The target is the bacterial endoribonuclease YbeY.

Target sequence: MSATVQCKEGALPLTSAEVQQLWLTTIAEREHADDPVTVRCVSEQEMVELNTTYRKQAKPTNVLTFSYDQEHDVALCLAVAIREASDRGVELRDYVALLVVHAFVHATGLDHEQSTGDAVEVAATEKNILTAAGYNAIAL

Starting binder sequence: MRDAFVPDSNGKDYVVILENGRRVVVEVDDDGNFVVEVFDDRDSDVVVREFIIPAEEARELRREGKRALIRYLRERL

Here is the predicted structure of the unmutated complex.
Amino acid sequence: MSATVQCKEGALPLTSAEVQQLWLTTIAEREHADDPVTVRCVSEQEMVELNTTYRKQAKPTNVLTFSYDQEHDVALCLAVAIREASDRGVELRDYVALLVVHAFVHATGLDHEQSTGDAVEVAATEKNILTAAGYNAIAL
Amino acid sequence: MRDAFVPDSNGKDYVVILENGRRVVVEVDDDGNFVVEVFDDRDSDVVVREFIIPAEEARELRREGKRALIRYLRERL
Repeated sequence: MSATVQCKEGALPLTSAEVQQLWLTTIAEREHADDPVTVRCVSEQEMVELNTTYRKQAKPTNVLTFSYDQEHDVALCLAVAIREASDRGVELRDYVALLVVHAFVHATGLDHEQSTGDAVEVAATEKNILTAAGYNAIAL
Repeated sequence: MRDAFVPDSNGKDYVVILENGRRVVVEVDDDGNFVVEVFDDRDSDVVVREFIIPAEEARELRREGKRALIRYLRERL
């Protein structure tokens, strides 16, 4: 499998196969190569460190994407995701699927990260991917 | 060290860490230009280069993808 999960057993509300399905659905929608991608669960403290180092923002965030030439890493902070899903009144599984798809779309590159109009297009792309993979398509 | 692309999850900017250690912040302005700031290294807040990639050229880089942008930056920085 080109998509792998590095999280404690039972922590992520998605299986490795479900994460792989989201990756394959994303790259099909984006017409992107099937590069290796790792989804890694990080603590809130580690996310603060990552976000400070790379984004110069001394606070946690829900997900962070690191895209290299032909491989990608996704740092997912479940503590943040749980709070945000609760605050929004959405199922954690659907919210995590959305965050994973969001990170995977970012990993596929530059061609959708631009003007305000493109933000609407990105949301539609994420919705299409989630729907095609069988999830309740919520928006960020 | 590999070139790394770290997009802003909600914003109109992204960070490129080049193999030479430089940190490059690329923002897209309202006219579609790339406003580029180059920092000496990953941890530095000192801007060592600033320039604009005009919208026409920025549009081509966006069409070609992140590898084209990274190559563009690597060749000039």

All structures and binding effects described here are a model's predictions, and none has been measured.

## Variant 1

What happens when the binder takes V6I and P7R in its first strand, together with D41N in a loop?

Prediction: The combination is predicted to strengthen binding and becomes the working design. I6 keeps valine's packing against target Y54 and F66 but loses a backbone hydrogen bond to target R55. Like proline, R7 lies against target H106, and it adds a salt bridge to target E113 and a backbone hydrogen bond with target T65. Position 41 has no steady contact either way, while binder S9 gains a hydrogen bond to target N62. Replacing proline frees a backbone NH for strand pairing, a plausible benefit, though no mutation is tested alone.

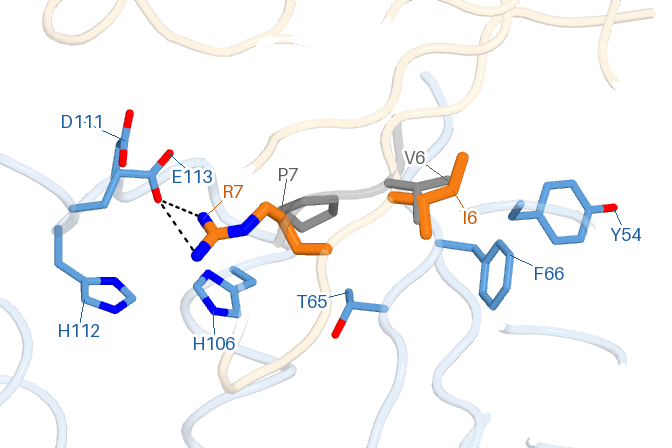
P7R and V6I near target Y54, T65, F66, H106 and E113, with old side chains gray, new ones orange and target residues blue. Throughout, dashed lines are the polar contacts of just the one model drawn; the discussion ignores those that don't recur across predictions.

## Variant 2

How does K66N, in the binder's second helix, affect the complex?

Prediction: It scores level with the working design and is not kept. Lysine rests against target S67 and hydrogen-bonds to the backbone of target A107. Asparagine instead touches target G109 and bonds to the backbone of target H106 and L110, apparently an even trade.

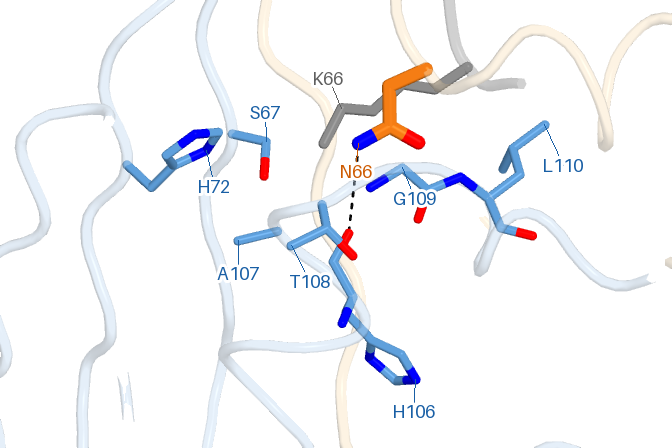
K66N with target S67, H106, A107, G109 and L110.

## Variant 3

What is the effect of K12N in a binder loop?

Prediction: The mutation is predicted to be harmless but brings no gain, so K12 stays. Lysine only grazes target Q114, and asparagine has no lasting contact, so little seems to be at stake.

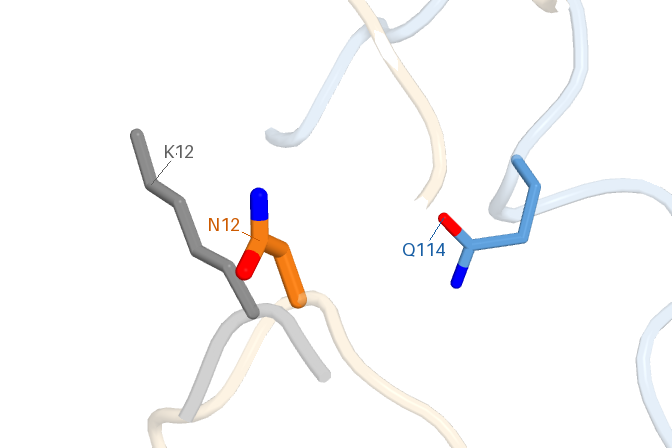
K12N beside target Q114.

## Variant 4

How does the binder fare with A4S in its first strand?

Prediction: A4S is predicted to weaken binding and is dropped. Both residues sit against target Y68, and binder S9 even gains contact with target H102. The contacts leave the decline unexplained, though a hydroxyl may suit the aromatic neighbor less well than a plain methyl group.

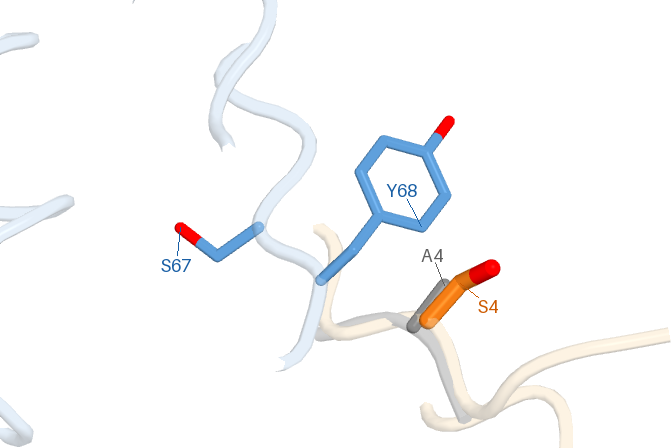
A4S with target S67 and Y68.

## Variant 5

What does F5S, one position along the strand, do to binding?

Prediction: This variant scores below the working design, so F5 remains. Serine preserves the backbone pairing with target S67 but exchanges phenylalanine's packing there for a side-chain hydrogen bond. Binder G65 gains a backbone bond with target L110, and binder K66 a hydrogen bond and salt bridge with target D111. Despite these additions, a small polar residue may support the paired strand less well than a nonpolar one.

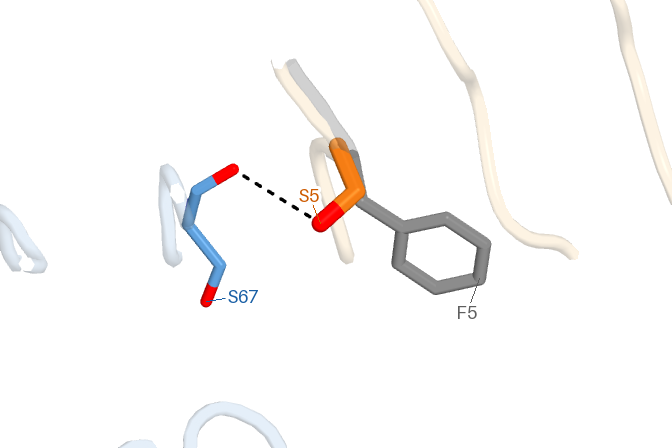
F5S beside target S67.

## Variant 6

What follows from V28L in the binder's third strand?

Prediction: Binding is predicted to be essentially unchanged, and V28 stays. Valine leans on target Q114, whereas leucine makes no steady contact, which suggests that this packing contributes little.

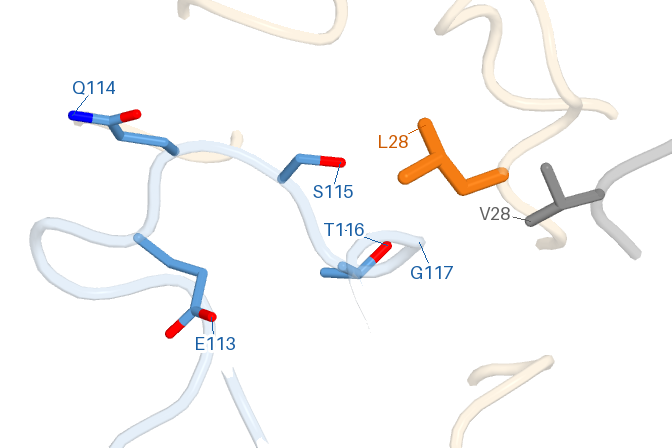
V28L near target E113, Q114 and S115.

## Variant 7

How does the complex respond to R42L in a binder loop?

Prediction: R42L is predicted to stabilize the complex and joins the working design. Leucine gives up arginine's contact with target T53 but retains the packing on target Y54 and the backbone hydrogen bond to target K56. A compact hydrophobic group probably suits the tyrosine, and removing a positive charge near target R55 and K56 may also help.

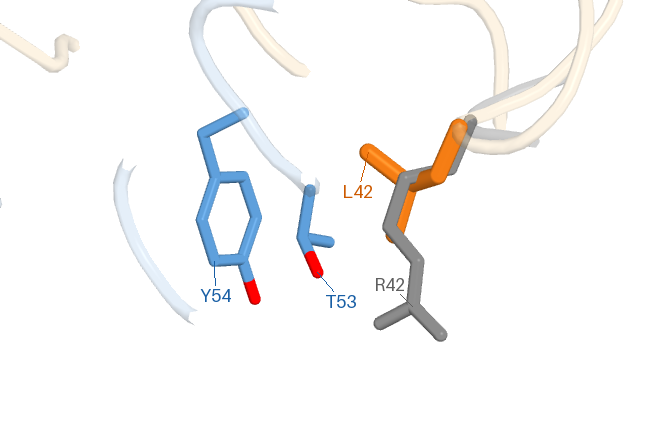
R42L with target T53 and Y54.

## Variant 8

What comes of D8S in the binder's first strand?

Prediction: The mutation is predicted to be advantageous and is carried forward. Aspartate forms a salt bridge with target R55; serine hydrogen-bonds to that arginine and still packs against it. The charge therefore seems unnecessary. Serine may be cheaper to strip of water and more comfortable in a strand.

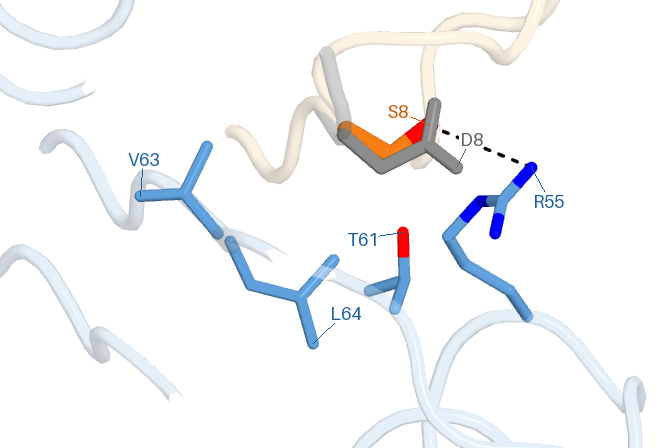
D8S with target R55, T61, V63 and L64.

## Variant 9

How does F5V in the same strand compare with the working design?

Prediction: It is predicted to strengthen binding greatly and becomes the new working design. Valine keeps the backbone pairing with target S67, while the contact phenylalanine now makes with target L110 disappears. Binder Y14 gains a hydrogen bond to the L110 backbone. Binder K66 trades its bond to the target A107 backbone for one to the target Y68 backbone, and packs on that tyrosine. Nonpolar and beta-branched, valine may brace the strand as serine cannot, while leaving its neighbors more room than phenylalanine does.

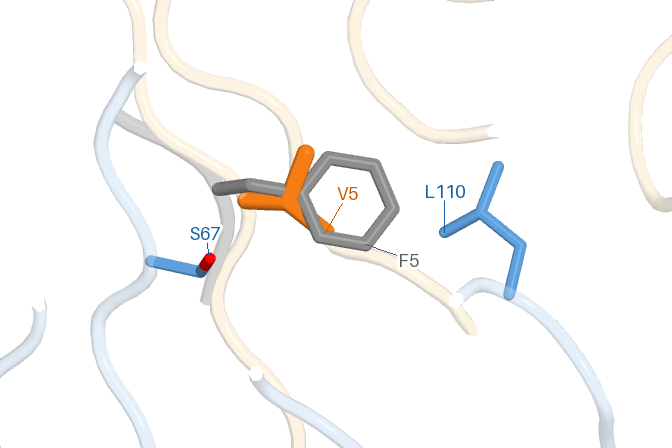
F5V with target S67 and L110.

## Variant 10

What happens when the binder's loop mutation R2Q is combined with Y14H and R23I in its second and third strands?

Prediction: Together they are predicted to destabilize the complex severely, and none is kept. Q2 still lies on target Y68, but a hydrogen bond replaces the salt bridge to target E71. H14 packs on target L110 without tyrosine's bond to its backbone. I23 removes a like-charge pairing with target K56, yet hardly reaches that residue or target Y54.

Elsewhere, binder V15, F39 and L42 gain packing on target R55, K56 and T53, respectively, while binder K66 and L69 lose theirs on target S67 and L110. The blame cannot be pinned on any one mutation.

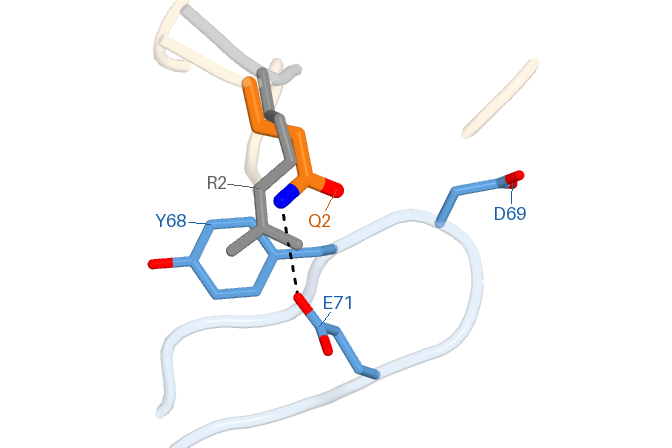
R2Q with target Y68, D69 and E71.

## Variant 11

What is the effect of S9V, in the loop after the binder's first strand?

Prediction: S9V is predicted to be tolerated, with no advantage, so serine stays. Serine hydrogen-bonds to target N62 and, through its backbone, to target H102. Valine instead nestles against target N62, V63, H102 and L140. Packing appears to compensate for the lost polar bonds.

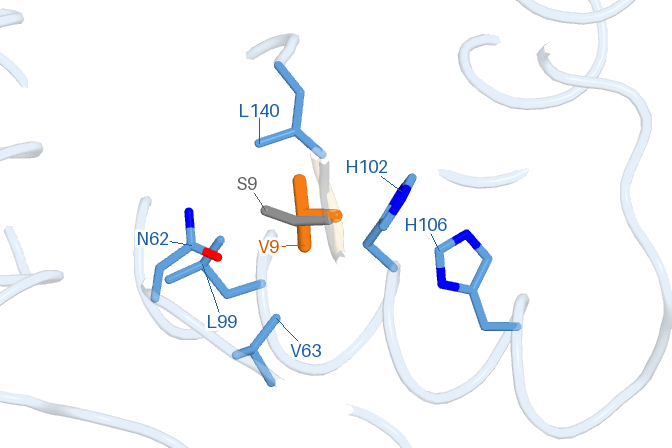
S9V among target N62, V63, H102 and L140.

## Variant 12

How does R2A, near the binder's N-terminus, affect binding?

Prediction: The mutation is predicted to be harmful and is discarded. Arginine lies along target Y68 and forms a salt bridge with target E71, whereas alanine merely brushes the tyrosine. Both length and positive charge probably matter here, consistent with the poor showing of the variant containing R2Q.

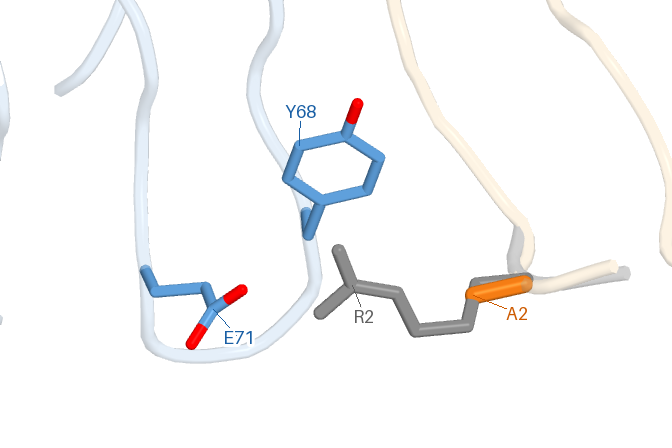
R2A with target Y68 and E71.

## Variant 13

What does V28L do in the present working design?

Prediction: Once again it scores about the same and is not adopted. Binder V28 now touches target H112 as well as Q114, and leucine holds neither contact, so both look dispensable.

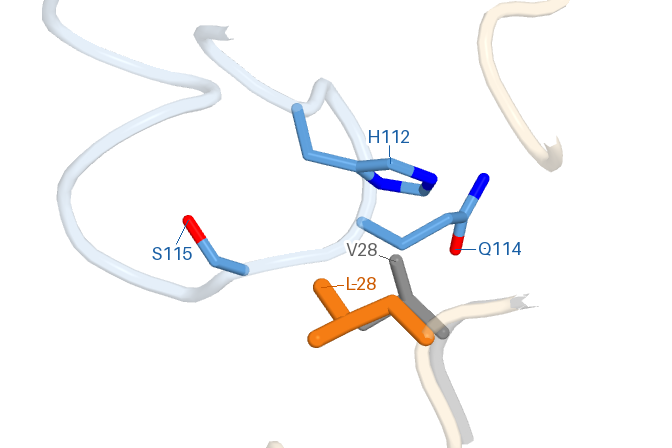
V28L near target H112, Q114 and S115.

## Variant 14

How does the design fare with Y14N in the binder's second strand?

Prediction: Y14N is predicted to weaken binding, so tyrosine remains. Its ring packs on target L110 while its hydroxyl bonds to that residue's backbone. Asparagine scarcely reaches the leucine. The site seems to favor a side chain that does both jobs; histidine in variant 10 supplied only the packing.

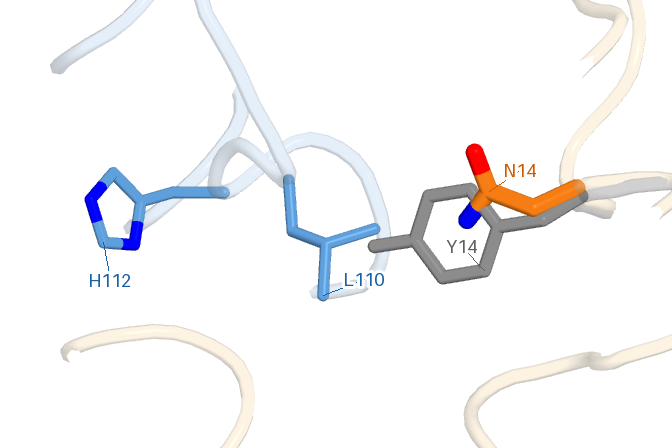
Y14N with target L110 and H112.

## Variant 15

What results from combining D3N in a binder loop, R7Q in the first strand and R62K in the first helix?

Prediction: The set is predicted to be harmless without improving binding, and is not kept. Position 3 only skims target S67 and Y68 either way, and K62 preserves the salt bridge to target D118. Q7 loses arginine's bond to the target D111 backbone but retains the pairing with target T65, along with packing and hydrogen bonding on target H106. Binder K66 shifts from target Y68 to the backbone of target H106 and A107. Arginine may not be essential at position 7, although offsetting effects are possible.

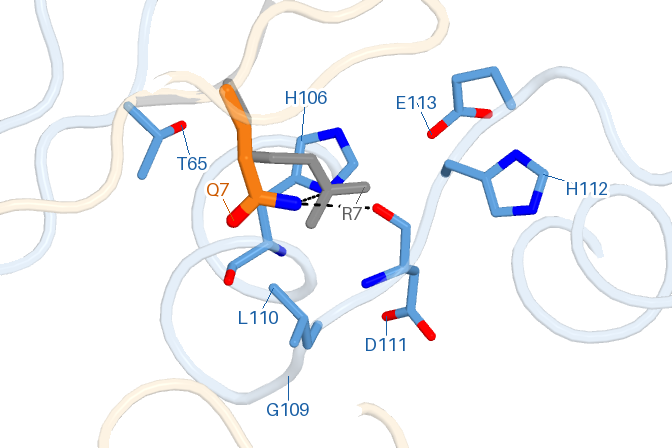
R7Q with target T65, H106 and D111.

## Variant 16

How does V28I in the binder's third strand compare?

Prediction: Complex stability is predicted to stay about the same, and valine is retained. Isoleucine keeps the contact with target H112 and loses the one with Q114. As with leucine, an extra carbon seems to make little difference.

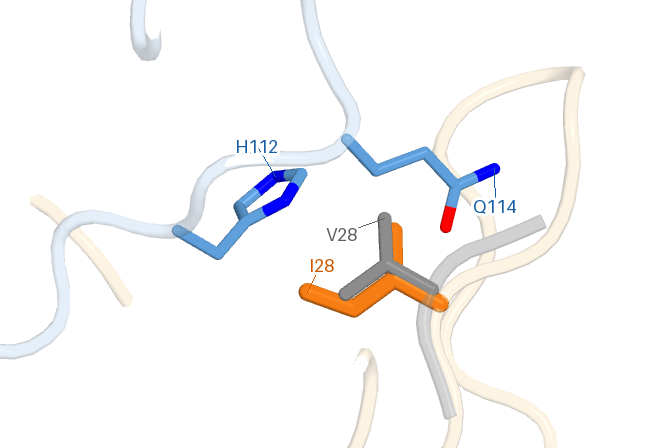
V28I with target H112 and Q114.

## Variant 17

What does the charge reversal R23E, also in the binder's third strand, do?

Prediction: R23E is predicted to be damaging and is not adopted. Arginine packs against target K56 despite their like charges, and glutamate replaces this with a salt bridge. Binder R62 also gains contact with target E113. However, binder Y14 loses its bond to the target L110 backbone, and binder K66 its packing on target Y68. These losses may outweigh the new charge pair, though why they occur is unclear.

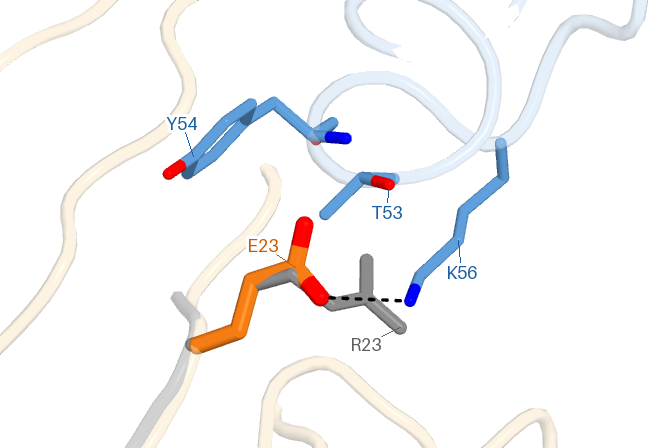
R23E with target T53, Y54 and K56.

## The resulting design

The best design is variant 9, which carries F5V, V6I, P7R, D8S, D41N and R42L and is predicted to bind far more strongly than the starting binder.

Final binder sequence: MRDAVIRSSNGKDYVVILENGRRVVVEVDDDGNFVVEVFDNLDSDVVVREFIIPAEEARELRREGKRALIRYLRERL

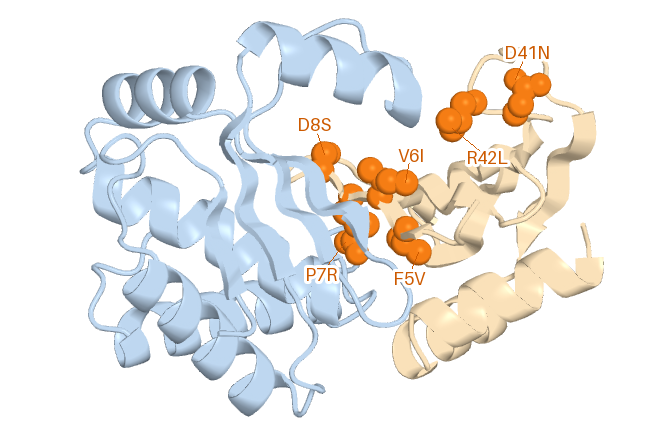
The whole final complex, with the target pale blue, the binder pale orange and side chains that differ from the start as orange spheres.

## What this target wants

The predictions favor a binder whose first strand pairs with target T65 and S67. Along it, they favor alanine at position 4 against target Y68, compact nonpolar valine at 5, a hydrophobic residue at 6 against target F66, and serine at 8 beside target R55. Position 7 appears to need a free backbone NH and a long polar side chain that reaches target H106.

Around this strand, the preferred binder residues are R2 for target Y68 and E71, Y14 for target L110, and L42 for target Y54. Binder positions 9, 12, 28 and 66 accept the substitutions tried without a predicted gain.

The predictions argue against serine at binder positions 4 and 5, short side chains at 2 and 14, and glutamate at 23. They also caution against judging a mutation by salt bridges alone: D8S gives one up and is predicted to help, while R23E creates one and is predicted to harm.